Mutating a nanobody against a helix-turn-helix regulator

Our target is a helix-turn-helix transcriptional regulator from Burkholderiales.

Here is the target sequence: MRNEVLSDAELGLEGFIRQRKLLGDRIFPASAATLWRHVKEGKFPAPVKLSIGITAWRVADVVAWQRARLESAGAK

And here is the starting nanobody, numbered sequentially along its chain: EVQLVESGGGLVQPGRSLTLSCAASGFTITTYWMGWYRQAPGKQRELVAAINRLANIYADSVKGRFTISRDNAKNSIYLQMNSLRPEDTALYYCAAVELLPDGDTDYWGQGTQVTVSS

Modelled complex:
């Protein structure tokens, strides 16, 4: 266990995913710059800003985004 | 050369089960979003199921009946189809989908036919 680093569960972030995991696990398989450009353009869901300066995405929103992209691929 | 080869389709009675397999070559399946799609005559191709690192994705019409899985050692995905219904009759495709917007790099298999009939 890393000193001073809390898991998402220990921070009460269950059902949310932070940028580090979103990019590092390639759930969004691109750069941070691309992620934030897609957020700004409405092409990726906006994060939730938690009261302690933590920016996180609802897992449900990220999954819904992937579903929409996959559904669009099938319609081509 | 990238190839996706589906197998396991057939003619089955309603209520029975089938397992579809998709073997990938020319790439490692962990680098794409892998999924199953189906197309019935006269209909658009629709998403059936997809592997997702957070939660696997299923069409509402198949939830609880179908299960997608992945075997990285065999570079393959599978679709377990239980409690089959006539409405599941379709050509089933394996797909490797690239997420990002210049997505001309999606790959598709030739499909395997599933027919559910009395």
């Amino acid at each position: 266990m890393r000193n001073e680093v809390l898991s998402d569960a220990e921070l009460g972030l269950e059902g949310f995913i932070r940028q580090r995991k979103l990019l590092g696990d390639r759930i969004f398989p691109a750069s941070a710059a691309t992620l934030w450009r897609h957020v700004k353009e409405g092409k990726f869901p906006a994060p939730v800003k938690l009261s302690i300066g933590i920016t996180a995405w609802r897992v449900a929103d990220v999954v819904a985004w992937q579903r929409a992209r996959l559904e669009s691929a099938g319609a081509k | 050369e990238v190839q996706l080869v589906e197998s396991g389709g057939g003619l089955v009675q309603p209520g029975r089960s089938l397992t579809l397999s998709c073997a990938a070559s020319g790439f490692t399946i962990t680098t794409y979003w892998m999924g199953w799609y189906r197309q019935a005559p006269g209909k658009q191709r629709e998403l059936v199921a997809a592997i997702n690192r957070l939660a696997n994705i299923y069409a509402d019409s198949v939830k609880g009946r179908f299960t997608i899985s992945r075997d990285n050692a065999k570079n393959s995905i599978y679709l377990q189809m239980n409690s089959l219904r006539p409405e599941d009759t379709a050509l089933y495709y394996c797909a490797a989908v690239e997420l990002l917007p210049d997505g001309d790099t999606d790959y598709w298999g030739q499909g395997t036919q599933v027919t559910v009939s009395s």

Every structure and every outcome here comes from computation, not from measurement.

We begin with two binder mutations, N52S in CDR2 and L99Y in CDR3. N52 hydrogen-bonds to the target's Q66, and L99 rests against the target's P29 and W65. With this pair, the binder ends up binding better in the prediction. Serine keeps the hydrogen bond with less bulk, while tyrosine holds only target P29. A backbone bond from binder I51 and a contact from binder L100 also disappear, so the contacts don't explain the gain. Both mutations go into our baseline, the best design so far, on which we build each new mutant.

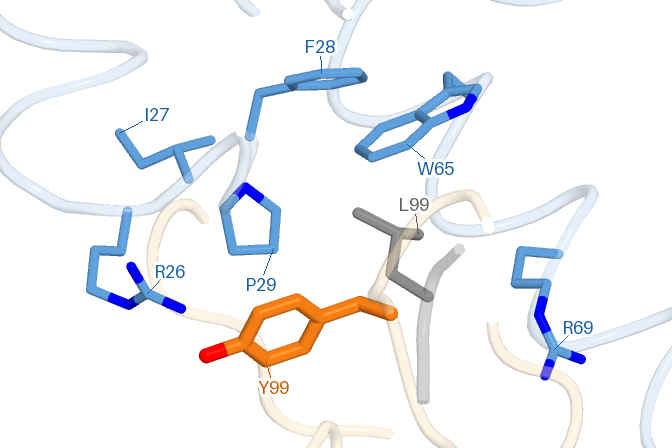
L99Y is shown with the old side chain gray, the new one orange, and target residues, including P29, W65 and R69, blue. Only one of the repeated predictions is pictured each time, with dashes for its possible hydrogen bonds; the text goes by what most predictions agree on, which may be fewer bonds.

Next come V97F and L100M, both in CDR3. V97 sits against the target's R69, L70 and A73, and L100 just grazes its P29. When these enter the baseline, predicted binding is essentially unchanged. Methionine is as loosely engaged as leucine was. Phenylalanine keeps target L70 and A73, but binder W108 loses its neighboring contacts, so the ring may merely displace existing packing. We keep neither.

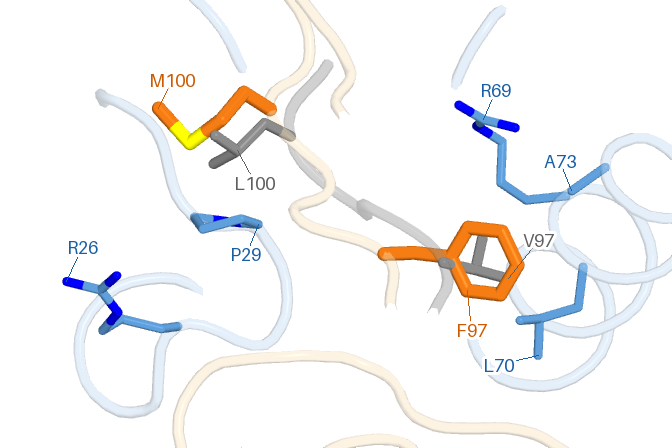
V97F and L100M are shown with target P29, R69, L70 and A73.

G103M adds a side chain at a CDR3 position that has no steady contact with the target. Carrying it, the binder is expected to attach about as firmly as before. The methionine only brushes target R69, probably burying too little surface to matter, and glycine stays.

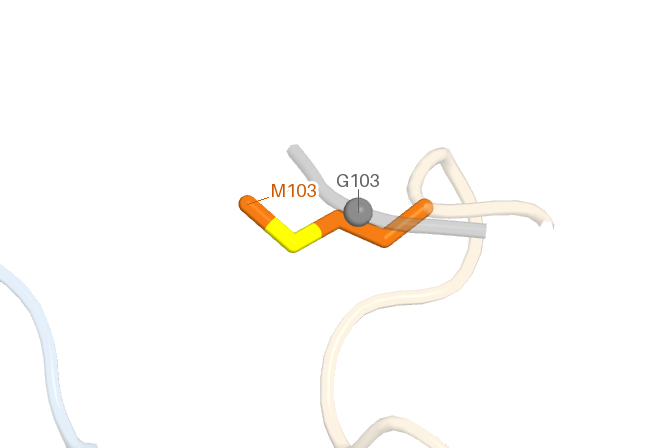
G103M is shown with no target residue close enough to draw.

Now to CDR1, and W33Y. The tryptophan spreads across the target's W65, Q66, R69 and L70. As for this mutant, it ends up binding about as well as the baseline in the model. Tyrosine retains only target L70, and binder P101 trades target H38 for R69. The baseline stands, but it seems that the tryptophan's broad contact brings little net benefit.

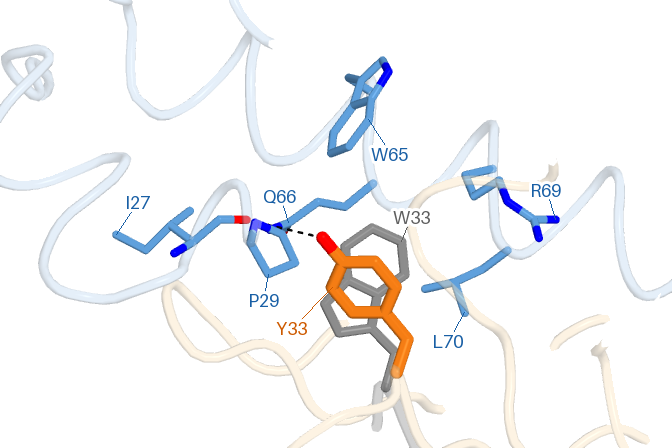
W33Y is shown beside target W65, Q66, R69 and L70.

V97Q puts a polar side chain where valine meets the target's R69, L70 and A73. When we introduce it, computed binding stays much the same. Glutamine only skims those three residues, while farther along the loop binder D102 gains a salt bridge to target R37 and a hydrogen bond to target H38. The gains may offset the looser packing. We stay with valine.

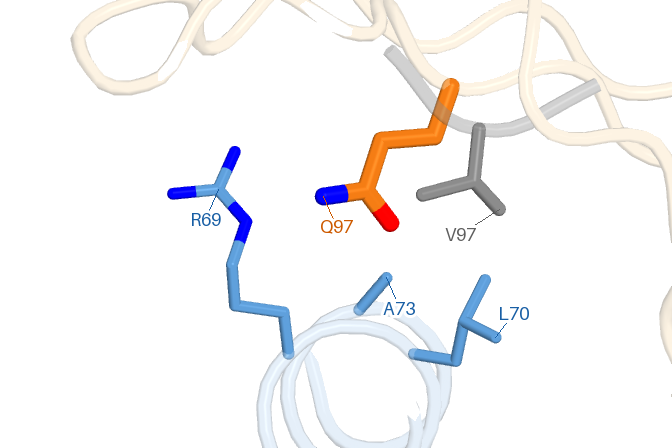
V97Q is shown beside target R69, L70 and A73.

Still in CDR3, we pair E98D with P101L. E98 hydrogen-bonds through its backbone to target R69, and P101 lies against target A30, T34 and H38. Carrying both, the binder is predicted to hold on with about equal firmness. Aspartate preserves the bond, which makes sense for a main-chain interaction, and leucine finds target K43 instead. It looks like an even exchange, and neither is carried forward.

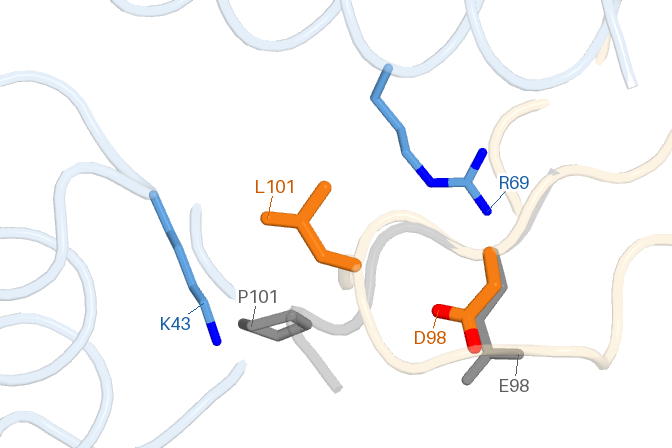
P101L and E98D are shown with target K43 and R69, the old binder overlaid on the new pose.

The next mutant combines W33G with R53N in CDR2. W33 still covers target W65, Q66, R69 and L70, while R53 makes glancing contact with target D25 and R26. With these two, the binder ends up with better predicted binding. Glycine hardly reaches target L70, but asparagine meets target I27 and hydrogen-bonds to Q66. Binder Y99 now reaches target Q66 and L70, and binder A55 reaches target V63. Perhaps removing bulk lets the surrounding loops settle against the target helix. This becomes the baseline.

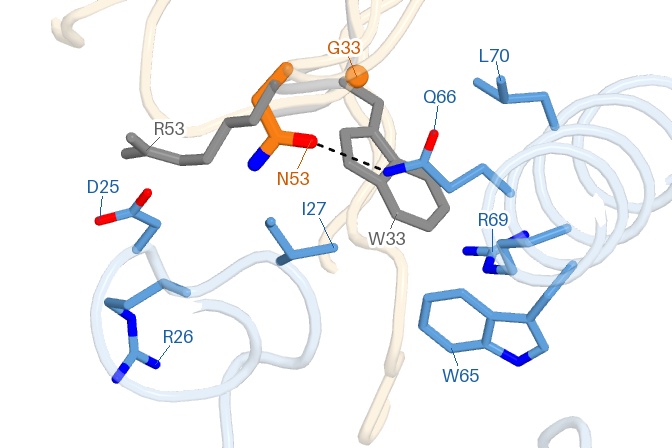
W33G and R53N are shown with target D25, I27, W65, Q66 and L70.

From there, take N53L with V97Y. N53 has its contact with target I27 and its bond to Q66, and V97 has target R69, L70 and A73. When the pair goes in, predicted binding is greatly weakened. Leucine keeps target I27 but cannot make the hydrogen bond, and tyrosine keeps only target L70. Binder Y99 and L100 lose contacts too, which suggests that the large ring disturbs CDR3, although we can't separate the two mutations. Both are dropped.

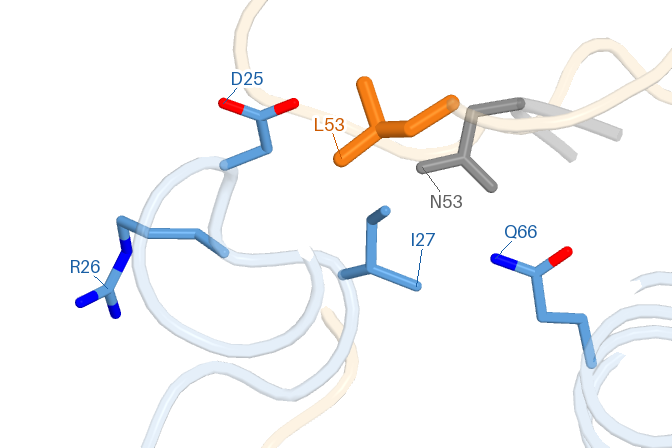
N53L is shown beside target D25, R26, I27 and Q66.

Now consider A50L and L100Q. A50, in CDR2, touches target L70, and L100 in this baseline lies against target F28, P29 and W65. Carrying these, the binder is expected to attach far less firmly. The new leucine still meets target L70, but glutamine has no stable partner, the pose shifts, and binder R45 loses its bond to the backbone of target G74. Crowding at 50, lost hydrophobic contact at 100, or both could be responsible. We keep the baseline.

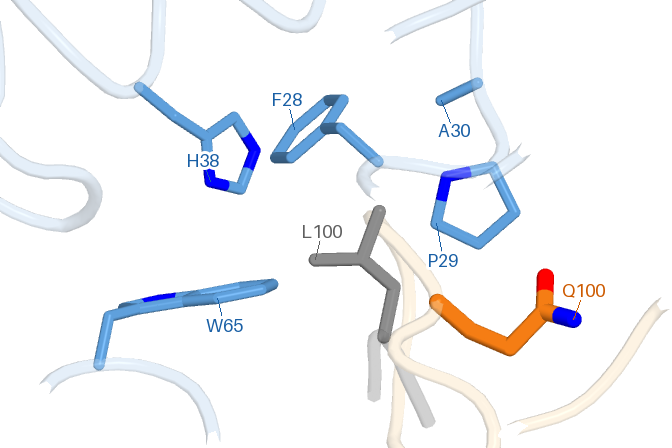
L100Q is shown with target F28, P29, A30, H38 and W65.

N53R puts arginine back, replacing the asparagine that contacts target I27 and Q66. As for this reversal, the binder ends up with about the same predicted binding. Arginine only brushes target D25 and I27, so the asparagine's hydrogen bond appears dispensable. That points to W33G as the main source of the earlier gain. Asparagine remains in the baseline.

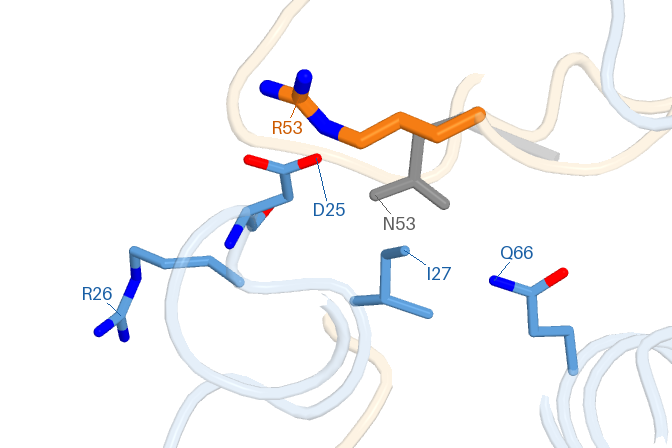
N53R is shown beside target D25, R26, I27 and Q66.

We change that asparagine again with N53V, alongside Y99T. N53 engages target I27 and Q66, and Y99 now spans target W65, Q66, R69 and L70. When both are introduced, modelled binding is weakened. Valine keeps only target I27, threonine keeps only target W65, and binder A55 leaves target V63. Since arginine managed without the hydrogen bond at 53, the short, polar threonine is the likelier cause. Neither is kept.

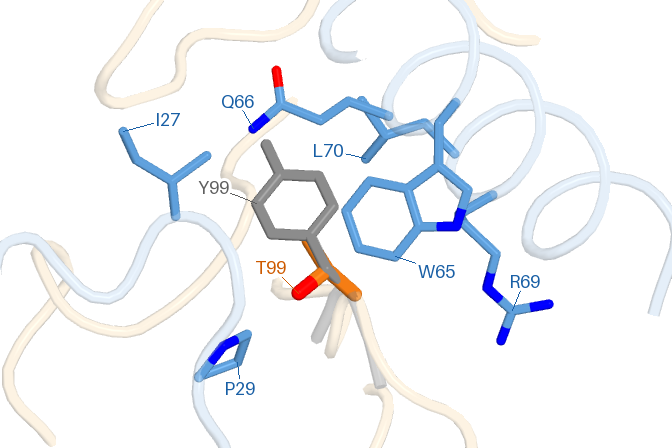
Y99T is shown with target W65, Q66, R69 and L70.

Next are A59V in CDR2 and D106E in CDR3. A59 sits at the fringe of target R67, and D106 forms a salt bridge with target R69. Carrying the pair, the binder is predicted to attach less firmly. Valine stays peripheral, while glutamate lies against target A73 and binder D104 takes over the salt bridge. The binder's R45, L47 and L100 lose contacts as well. The longer acid may have the same charge but an unsuitable reach, though it isn't tested alone. We set both aside.

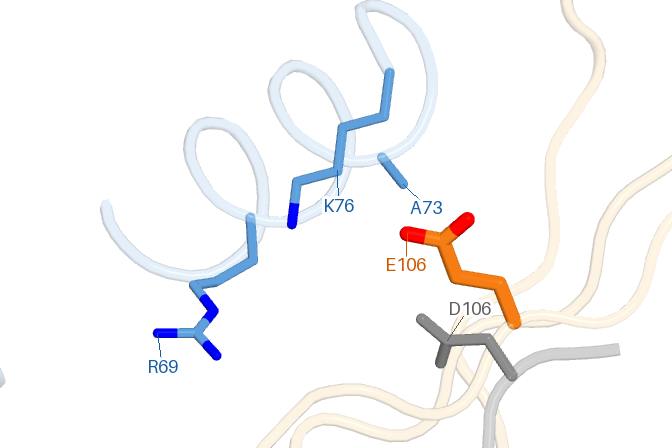
D106E is shown beside target R69, A73 and K76.

What about S52A with Y99L? S52 hydrogen-bonds to target Q66, and Y99 covers target W65, Q66, R69 and L70. Here the binder ends up binding about as well as before in the prediction. Alanine gives up the hydrogen bond, leucine holds target Q66 and L70, and binder P101 gains target K43 and W65. The mutations could each be neutral, or they could cancel. The baseline doesn't move.

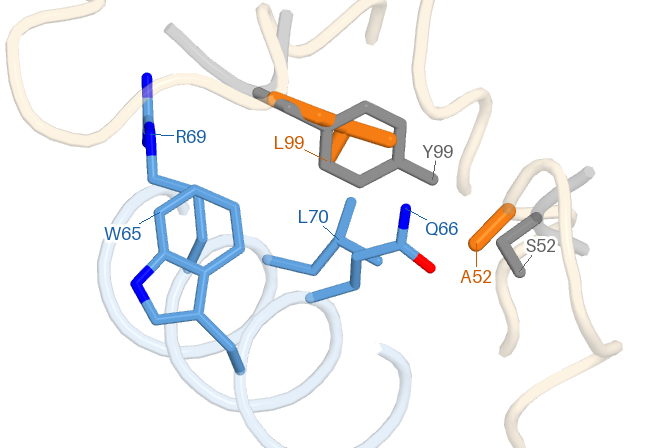
Y99L and S52A are shown with target W65, Q66, R69 and L70.

Then we have G33F and V97Q. G33 is only just within reach of target L70, and V97 contacts target R69, L70 and A73. When these join the baseline, predicted binding weakens. Phenylalanine lies on target Q66 and L70, and glutamine bonds to the backbone of target R69. However, binder Y99 loses target Q66 and R69, and binder R45 loses its hydrogen bond. V97Q was tolerated in an earlier baseline, so the ring at 33 may be competing with CDR3 for space. Both are left behind.

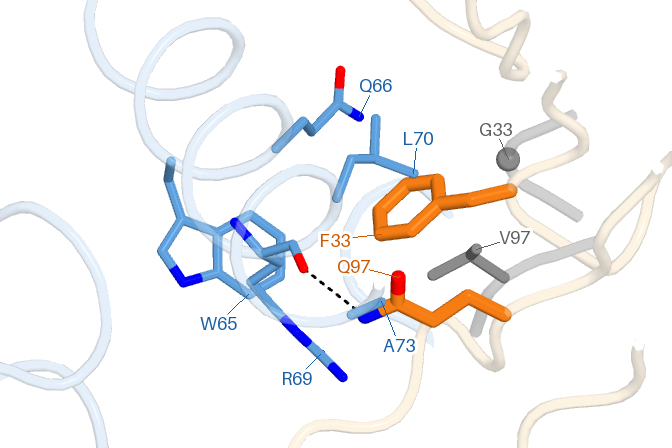
V97Q and G33F are shown with target Q66, R69, L70 and A73.

S52G and L100D replace the serine bonded to target Q66 and the leucine lying on target F28, P29 and W65. Carrying them, the binder is expected to hold less firmly. Glycine makes no lasting contact, and aspartate only grazes target P29. Either could hurt, since one removes a hydrogen bond and the other offers a charge to a nonpolar patch. We take neither.

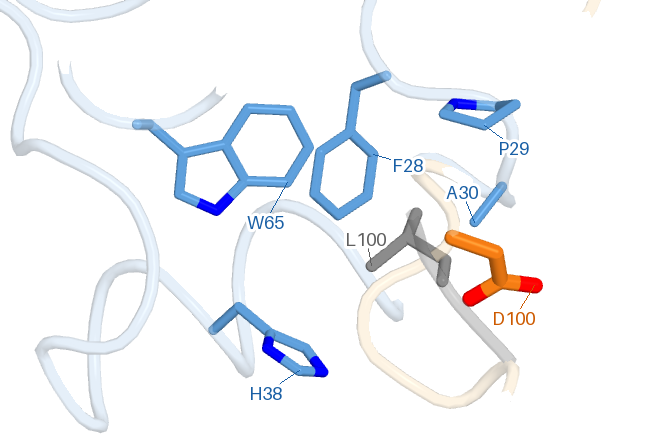
L100D is shown with target F28, P29, A30, H38 and W65.

Now we make Y99L by itself, replacing the ring that spans target W65, Q66, R69 and L70. As for this single mutation, the binder ends up binding better in the model. Leucine touches just target Q66 and L70, but binder I57, L100 and P101 gain target Q66, A30 and K43, respectively. A compact hydrophobic residue seems to let its neighbors fit more closely. The same mutation brought no gain alongside S52A, which argues that the serine's hydroxyl matters. Y99L enters the baseline.

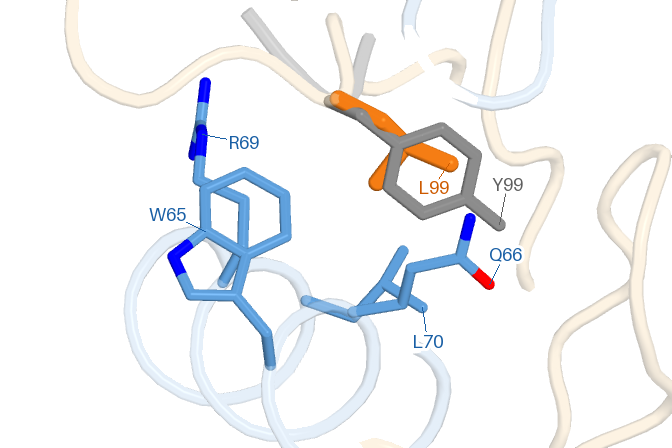
Y99L is shown beside target W65, Q66, R69 and L70.

On that baseline we try S52N and P101K. S52 bonds to target Q66, and P101 now nestles among target F28, H38, K43 and W65. When both are introduced, computed binding is weakened. Asparagine keeps the hydrogen bond, but lysine exchanges the proline's packing for a backbone bond to target R69, while binder L100 loses its own bond there. Proline may shape the loop to suit this patch, though the larger residue at 52 could share the blame. Neither stays.

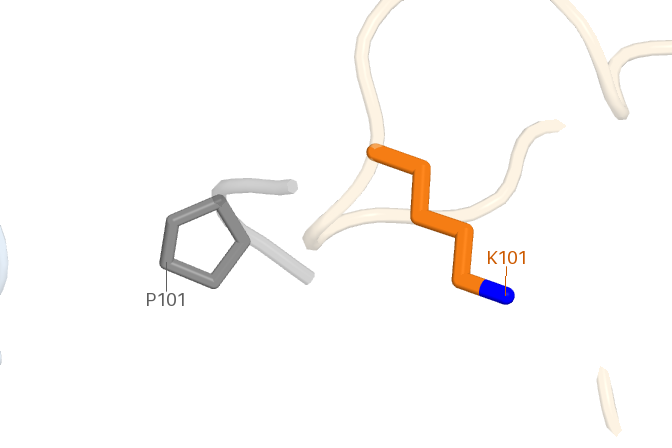
P101K is shown with the old binder overlaid on the new pose and no target residue near enough to draw.

Next, S52G comes with L99F. The serine bonds to target Q66, and the leucine sits against target Q66 and L70. Carrying this pair, the binder is predicted to attach much less firmly. Glycine loses the bond. Phenylalanine adds target W65 and R69, but binder L100 loses its bond to that arginine, and binder P101 comes away from target K43 and W65. The ring seems to gain contacts at its neighbors' expense, possibly compounding the missing hydroxyl. We drop both.

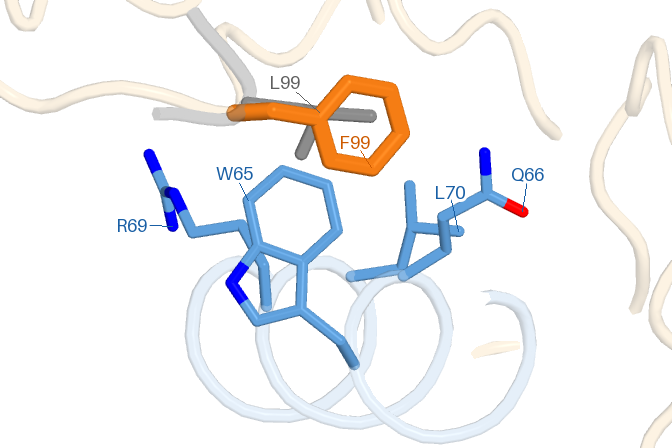
L99F is shown beside target W65, Q66, R69 and L70.

L100Y and P101Y put adjacent tyrosines into CDR3. L100 touches target F28, P29 and A30 and bonds through its backbone to target R69, while P101 meets target F28, H38, K43 and W65. With these, the binder ends up with worse predicted binding. Y100 keeps the leucine's packing and adds target W65, but the backbone bond passes to Y101, which lacks the proline's contacts. Binder G103 also loses its bond to target R69. Losing proline is again a plausible cause, though not an isolated one, and the baseline stands.

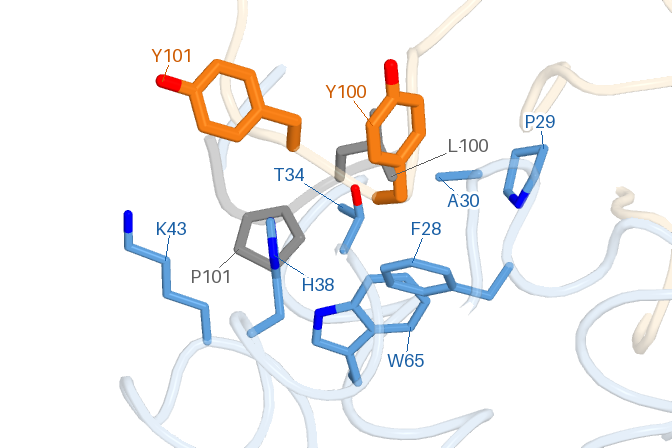
L100Y and P101Y are shown with target F28, P29, A30, H38, K43 and W65.

So the best design of the series carries W33G, N52S and R53N, with position 99 back at its starting leucine. It is predicted to bind far better than the starting nanobody, and its interface is modelled with confidence.

Here is its sequence: EVQLVESGGGLVQPGRSLTLSCAASGFTITTYGMGWYRQAPGKQRELVAAISNLANIYADSVKGRFTISRDNAKNSIYLQMNSLRPEDTALYYCAAVELLPDGDTDYWGQGTQVTVSS

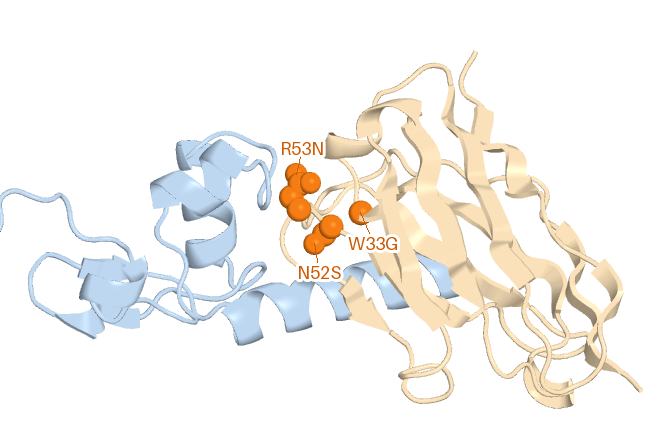
The whole final complex is shown with the target pale blue, the binder pale orange, and side chains that differ from the start as orange spheres.

What, then, does this target want? The predictions favor a close fit along its helix bearing Q66, R69 and L70. The binder's Y37, L47, A50, V97 and L99 surround target L70 with nonpolar surface. Binder L54, A55 and I57 cover the area around target V63, while binder R45 and W108 hold the far end at target G74. Polar partners complete the fit: a small hydrogen-bonding serine at binder 52 for target Q66, and binder D106 together with the CDR3 backbone for target R69.

The predictions also favor glycine at binder 33, leucine at 99, and leucine followed by proline at 100 and 101, facing the patch around target F28. Position 53 accepts asparagine or arginine. They argue against aromatic bulk at 33 and, once glycine is there, at 99. From paired mutations only, they also caution against enlarging 50, glycine at 52, tyrosine at 97, a polar or charged residue at 100, lysine or tyrosine at 101, and a longer acid at 106. Above all, they favor side chains that fill their own place on the helix and leave their neighbors room to reach it.